# Designing a nanobody against a secreted protein from Pseudomonadota

Target, a secreted Pseudomonadota protein or one domain of it: MRILPSLVLAAGLLSGSAAWADPVPADKMDYVGNWQGKDMQLSLSKEGKVEYKRGRPNDQVNLSIDLKGFKGNNFEAGVAFVRTTFVVSKPPHREDGKWKMTVDGVELTRAD

Starting nanobody, numbered sequentially rather than by an antibody scheme: QLQLQESGPGLVKPSETLSLTCTVSGGSISTSFYYWSWIRQPPGKGLEWIGHISHTGDTNYNPSLKNRVTISVDTSKNQFSLKLSSVTAADTAVYYCARTDMLTRKITSRGQGTLVTVSS

In silico complex, binder last:
Amino acid sequence: MRILPSLVLAAGLLSGSAAWADPVPADKMDYVGNWQGKDMQLSLSKEGKVEYKRGRPNDQVNLSIDLKGFKGNNFEAGVAFVRTTFVVSKPPHREDGKWKMTVDGVELTRAD
Amino acid sequence: QLQLQESGPGLVKPSETLSLTCTVSGGSISTSFYYWSWIRQPPGKGLEWIGHISHTGDTNYNPSLKNRVTISVDTSKNQFSLKLSSVTAADTAVYYCARTDMLTRKITSRGQGTLVTVSS
């Protein structure tokens, strides 16, 4: 199965003006930052670059993926033609002097 | 540590609906960039992909089966399920549930399989 052929990825980038990262909208800037939770790290830049780590420290999967937009509190991200929705049940908010959000059931704390 | 276990009736009558549940333990079904997949192996034949579902409910089905297949996910129970309607003897097979990496399409975990026989 060819889900990530290098040529297709390059061609998709050149041919699709909106196929890659979109900047984080102004009303979603609280999502920007480096987020840490149990067996999950999520880093979102204002330019829409997402670094996603999942799993235990010695068995992690690391993905560099692009923001594709928000729908309500949720956001989509992916690479080339592969994308998924990150389900945000609690959007960024202040709790005990820290920024918190809940993504795919994992409570994350933002590094300040 | 991630384990998948198939459950459901091993005997199904022709024309009825085959129904299986996969219970996921040792990890969460609510995980981005995985598919939760159903695969079967009829006696004396190779593996046949039935379909898959993401944790948000996005499905894809084998075109040869799509009119009879429904795959569902229940993230609160850490389960996903298969319903295959209007079964015939050709649907007799060992059924497997699996977790598939969305990017590579490789199976990263699978169940032991359960035999389902379609017979009067």

All structures and changes in binding described here were computed, and none was measured in the lab.

## CDR1 and its neighbouring loops

After Y34->I in CDR1 and S54->D in CDR2, the binder was predicted to hold the target more tightly than the starting sequence did. Neither original residue had a steady contact. The new I34 rested against target V61, an aliphatic pairing well suited to excluding water, while binder D54 only grazed target T84. Elsewhere, binder L2 met target D59, binder S28 hydrogen-bonded to target R54 and binder S30 reached target D104, although binder F33 lost target Y52. Neither replacement was tried alone, so the credit could not be divided. Both entered the parent sequence, the best design so far and the basis for the next.

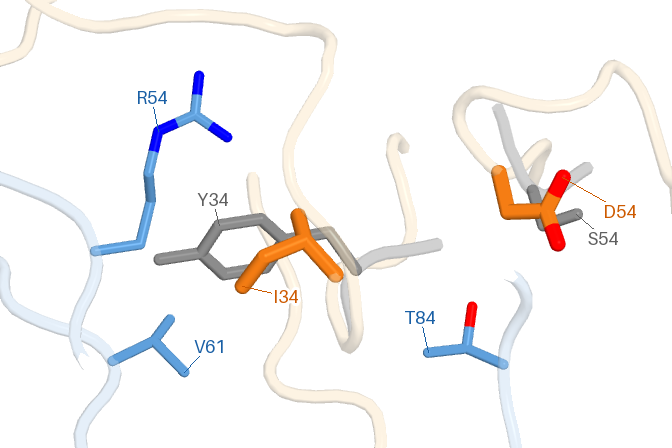
Y34->I and S54->D near target R54, V61 and T84, with old side chains in gray, new ones in orange and target residues in blue. Only one of the repeated predictions is pictured each time, with dashes for its possible hydrogen bonds; the text goes by what most predictions agree on, which may be fewer bonds.

When R99->Y was introduced into CDR3 of the parent sequence, predicted binding was greatly weakened. The arginine had only brushed target D59 and V61, yet the variant could not be placed reliably on the target. A flexible, positive side chain may suit the acidic D59 better than a rigid, neutral ring. R99 was kept.

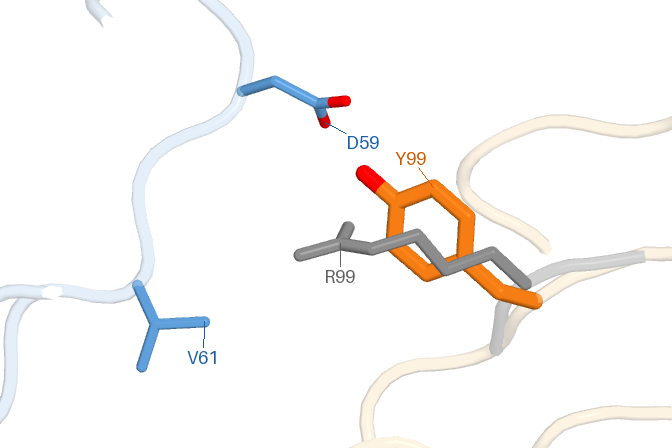
R99->Y laid onto the parent's pose, beside target D59 and V61.

The S30->A variant, changed in CDR1, was expected to bind on par with the parent sequence. Alanine lost the serine's contact with target D104 but preserved the hydrogen bond to target R54, which came from the binder's backbone. The serine hydroxyl apparently contributed little, and the replacement was not adopted.

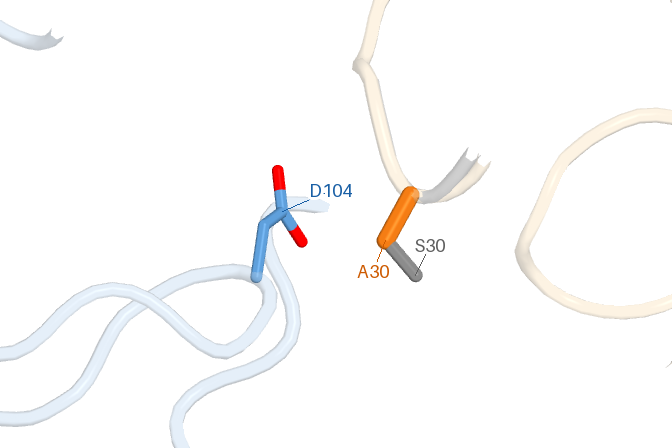
S30->A beside target D104.

Computed affinity following T31->F in CDR1, with D54->F and H55->I in CDR2, turned out far lower. Binder T31 had lightly touched target Y52, R54 and V61, and binder D54 had grazed target T84. Binder H55 had hydrogen-bonded to target D104 and the backbone of target T85. The variant had no dependable pose. Isoleucine cannot make the histidine's bonds, and the new rings may have crowded the interface, but no single replacement could be blamed. All were dropped.

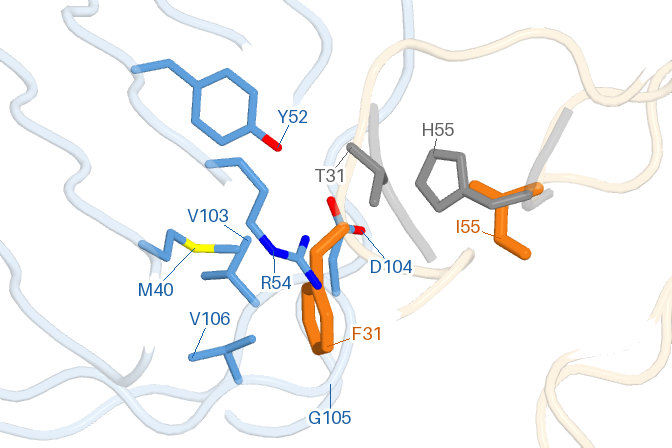
T31->F and H55->I laid onto the parent's pose, with target residues including Y52, R54 and D104.

After S32->A in CDR1, the modelled binder gripped the target more tightly than the parent sequence did. Serine had lain against target Y52, T84 and F86 and hydrogen-bonded to target D104 and the T85 backbone. Alanine kept only the aromatic neighbours, Y52 and F86, while binder R99 settled against target D59. Burying a hydroxyl means stripping away its water, a cost that hydrogen bonds do not always repay, so a plain methyl group may have fitted these rings better. A32 joined the parent sequence.

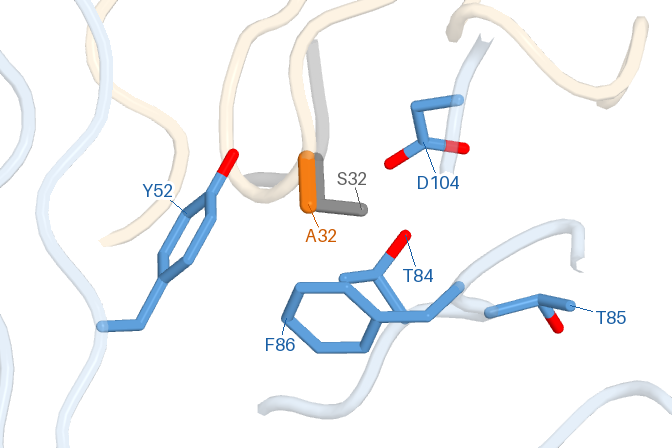
S32->A among target Y52, T84, T85, F86 and D104.

## Along the target's V82 to V87 stretch

When T56->V was introduced into CDR2, predicted binding was left essentially unchanged. Threonine had skimmed target T85 and V87, whereas valine, similar in shape but nonpolar, made firmer contact with T85. That brought no clear benefit by itself, and the parent sequence stayed as it was.

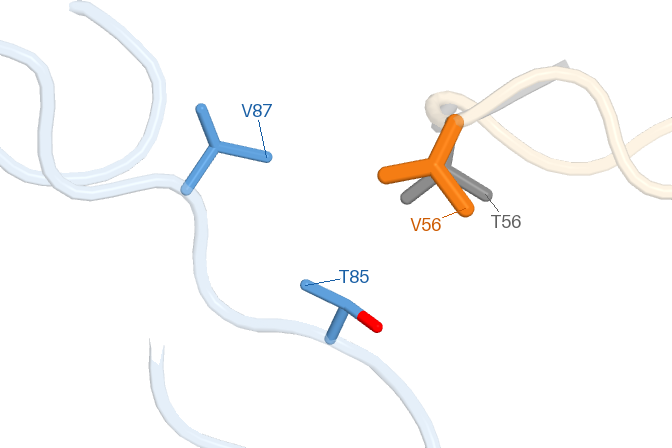
T56->V beside target T85 and V87.

The M102->W variant, changed in CDR3, was expected to bind far more weakly than the parent sequence. Methionine had lain across target V82 and T84, and with tryptophan no convincing complex emerged. A slender, flexible chain can adapt to the surface of a strand, where the bulky indole presumably could not. M102 was retained.

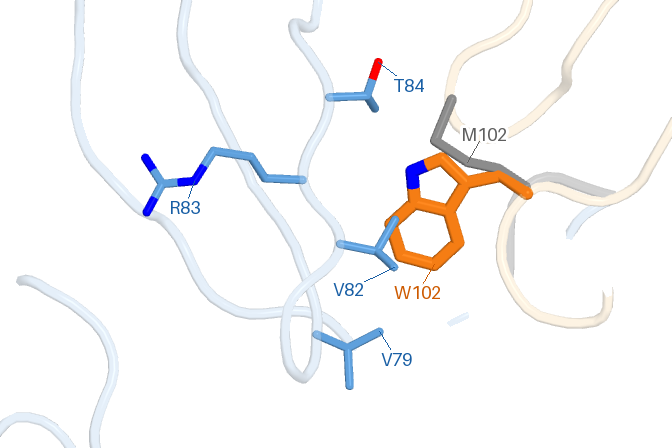
M102->W laid onto the parent's pose, near target V79, V82, R83 and T84.

Predicted affinity following G26->H and Y35->L in CDR1, together with T56->V in CDR2, turned out higher. Binder G26 had been in faint contact with target R56 and D59, and histidine only grazed D59. Binder position 35 had no steady contact before or after, and V56 again leaned on target T85. Since T56->V alone had made little difference, the gain probably involved the CDR1 changes or the combination, though the contacts did not show how. All three were carried forward.

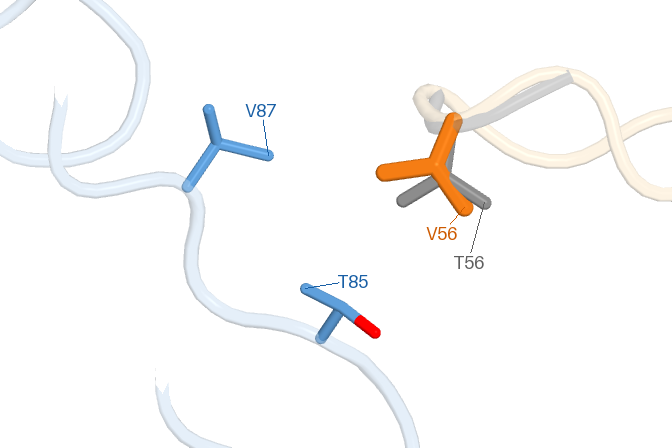
T56->V in the combined design, with target T85 and V87.

After F33->L in CDR1, the binder was predicted to hold on far more loosely than the parent sequence did. Phenylalanine had covered a largely hydrophobic patch formed by target L63, I65, G78, T84 and F86. Leucine kept L63 and T84, and added target Y52 and a backbone hydrogen bond to T84, but no longer reached I65, G78 or F86. Binder A32 gained target T84, while binder R99 lost its bond to the target D59 backbone and binder L103 lost target V79. The broad ring seemed necessary to fill the patch and perhaps to keep CDR3 seated, and F33 stayed.

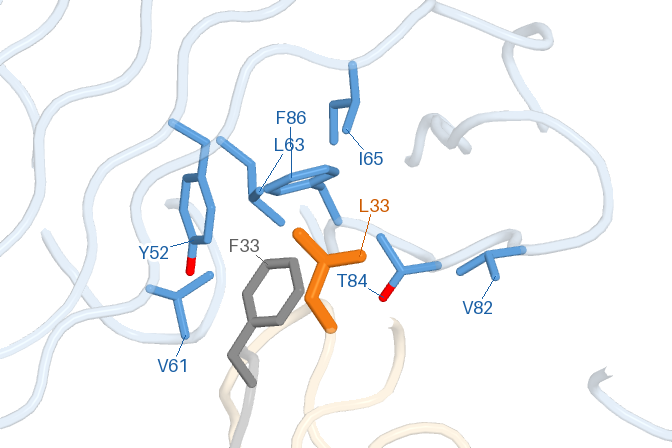
F33->L among target Y52, L63, I65, T84 and F86.

When M102->V was introduced into CDR3, computed binding was sharply weakened. Valine still touched target V82 but fell short of target T84, and neighbouring binder L103 came away from target V79. With both tryptophan and valine faring poorly, the position appeared to favor reach without bulk. Methionine remained in the parent sequence.

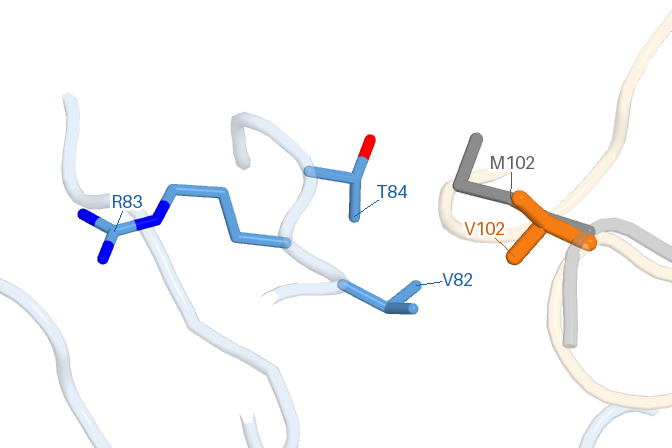
M102->V beside target V82, R83 and T84.

## CDR1 and CDR3 against the target's strands

The A32->P variant, changed in CDR1, was expected to show much weaker binding than the parent sequence. Alanine had nestled against target Y52 and F86, whereas the proline design found no reliable placement. Proline is also fairly small and nonpolar, but it restricts the backbone and removes an amide hydrogen, which may have distorted the loop next to binder F33. It was discarded.

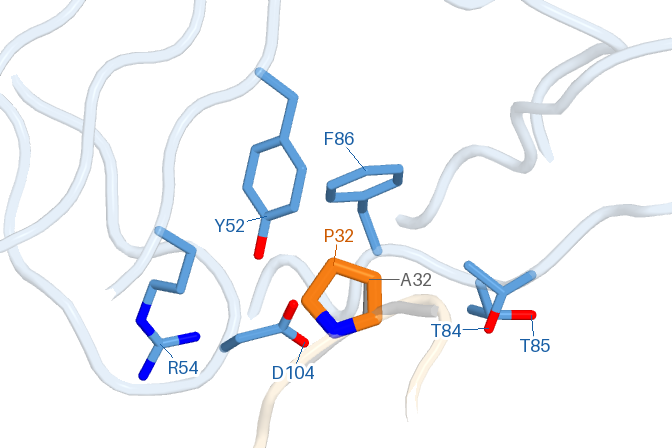
A32->P laid onto the parent's pose, with target residues including Y52, F86 and D104.

Modelled affinity following H26->Y in CDR1 was about the same. Like histidine, tyrosine made only glancing contact with target D59, suggesting that either ring lay too far out to add useful packing. The parent sequence kept H26.

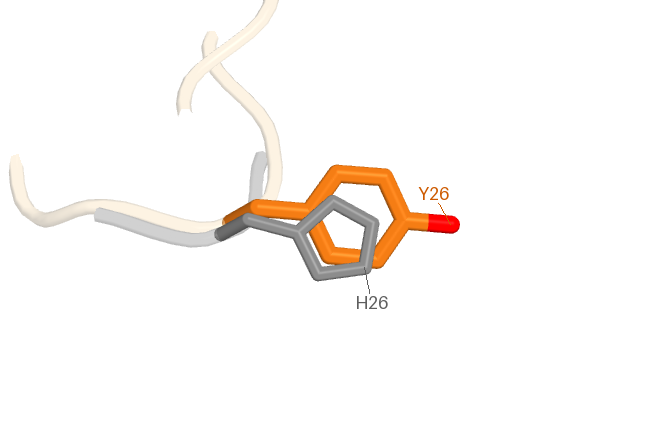
H26->Y, with no target residue near enough to be drawn.

After F33->Y in CDR1 and R99->N in CDR3, the binder's predicted hold was far looser than that of the parent sequence. F33 had occupied the patch around target L63, I65 and F86, while R99 had rested on target D59 and hydrogen-bonded to its backbone. No trustworthy pose remained. Tyrosine may have pushed a hydroxyl into nonpolar surroundings, and asparagine lacks arginine's reach and charge. Either could have been responsible, and neither was kept.

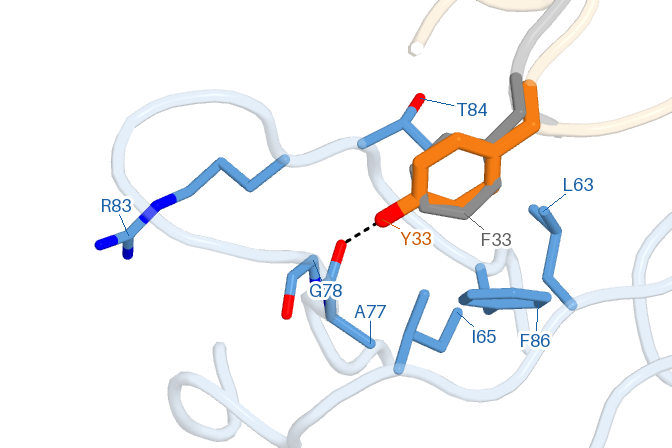
F33->Y among target L63, I65, G78, T84 and F86.

When T31->L was introduced into CDR1, predicted binding was strongly weakened. Leucine lay against target R54 just as threonine had, so the losses appeared elsewhere. Binder S28 lost its hydrogen bond to target R54, binder I34 left target V61, and binder R99 lost its bond to the target D59 backbone. The larger side chain probably nudged the loops out of position, and T31 was retained.

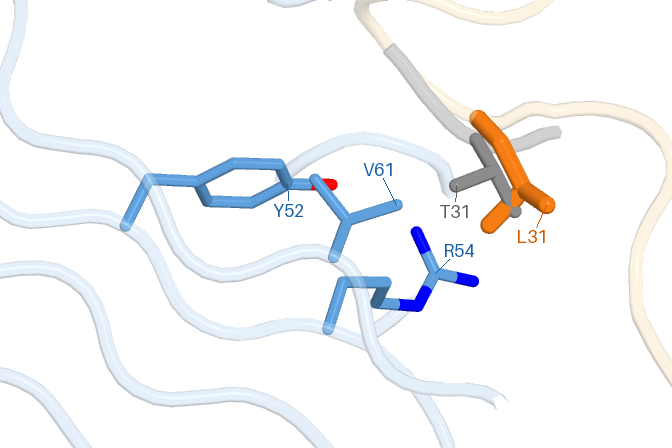
T31->L beside target Y52, R54 and V61.

The variant combining A32->Q and F33->H in CDR1 with H55->S in CDR2 was expected to bind much more weakly than the parent sequence. It could not be positioned with any certainty. Polar side chains had replaced the methyl facing target Y52 and F86 and the ring covering target L63 and I65, while serine was probably too short to copy the bonds from binder H55 to target T85 and D104. These effects could not be separated, and the design was set aside.

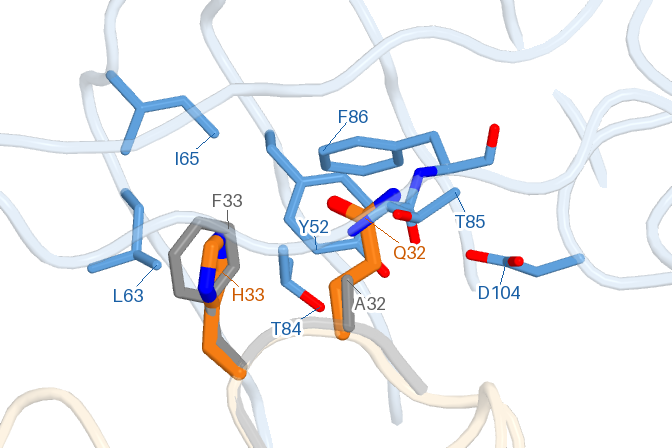
A32->Q and F33->H laid onto the parent's pose, near target Y52, L63, I65 and F86.

Computed affinity following F33->K in CDR1 and L103->R in CDR3 turned out far lower. L103 had contacted target L63, V79 and V82, adjoining the patch beneath binder F33, and the variant yielded no credible complex. Burying positive charges against this nonpolar surface was likely costly, although the share due to each was unknown. Neither replacement was adopted.

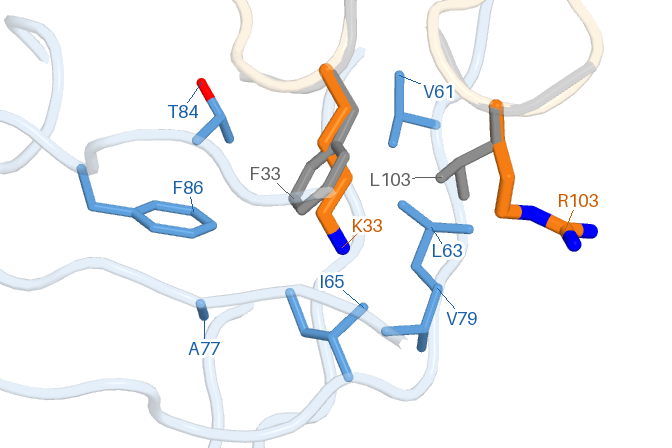
F33->K and L103->R laid onto the parent's pose, near target L63, I65, V79 and F86.

## Around target R54 and D104

After S30->T in CDR1, the binder was predicted to hold the target more tightly than the parent sequence did. Threonine preserved the serine's backbone hydrogen bond to target R54 and its contact with target D104, and added hydrogen bonds to R54 and the D104 backbone. Nearby, binder T31 reached target V61, the binder A32 backbone bonded to target Y52, and binder F33 met target V82. Binder V56 lost target T85, and binder M102 lost target T84, so that contact alone was unlikely to explain the preference for methionine. Because alanine had matched serine at position 30, a hydroxyl may have helped only once threonine's branching oriented it. T30 was kept.

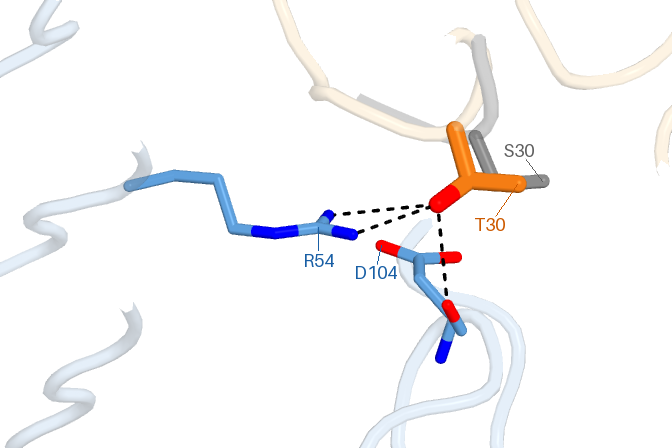
S30->T with target R54 and D104.

## The whole interface

The best design overall carried G26->H, S30->T, S32->A, Y34->I, Y35->L, S54->D and T56->V. Its interface was modelled with confidence, and its predicted binding was far stronger than that of the starting nanobody.

Final sequence: QLQLQESGPGLVKPSETLSLTCTVSHGSITTAFILWSWIRQPPGKGLEWIGHIDHVGDTNYNPSLKNRVTISVDTSKNQFSLKLSSVTAADTAVYYCARTDMLTRKITSRGQGTLVTVSS

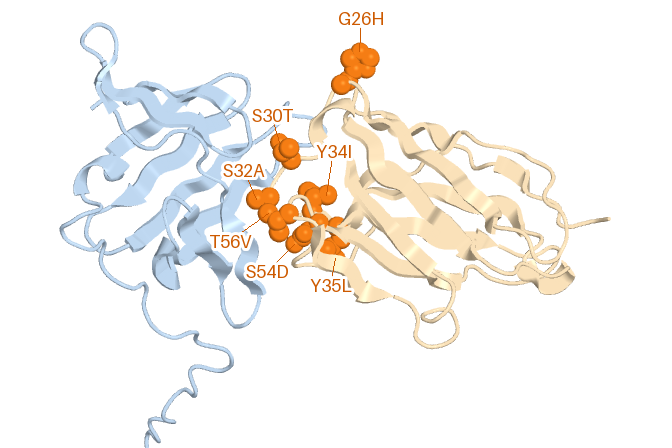
The final complex, with the target in pale blue, the binder in pale orange and side chains that differ from the start as orange spheres.

The predictions favored a binder that covered the target's hydrophobic strands with closely fitting nonpolar side chains. At the centre was phenylalanine at binder position 33, against target L63, I65, G78, V82, R83, T84 and F86. It was flanked by a small alanine at 32, facing target Y52 and F86, and by isoleucine at 34, on target V61, though the latter was never tested alone. CDR3 extended the cover with a flexible methionine at 102 and leucine at 103, around target V79 and V82.

Around that centre, the favored design used polar partners: binder S28 and T30 for target R54, binder T30 and H55 for target D104, H55 also for the target T85 backbone, and binder R99 for the target D59 backbone. Binder positions 26 and 56 tolerated the alternatives tried.

The predictions argued against enlarging binder T31, putting proline at 32, trading F33 for leucine or R99 for tyrosine, and making M102 either bulkier or shorter. Polar or charged replacements at 32, 33 and 103, and the loss of H55, also looked best avoided, although that evidence came only from combined replacements.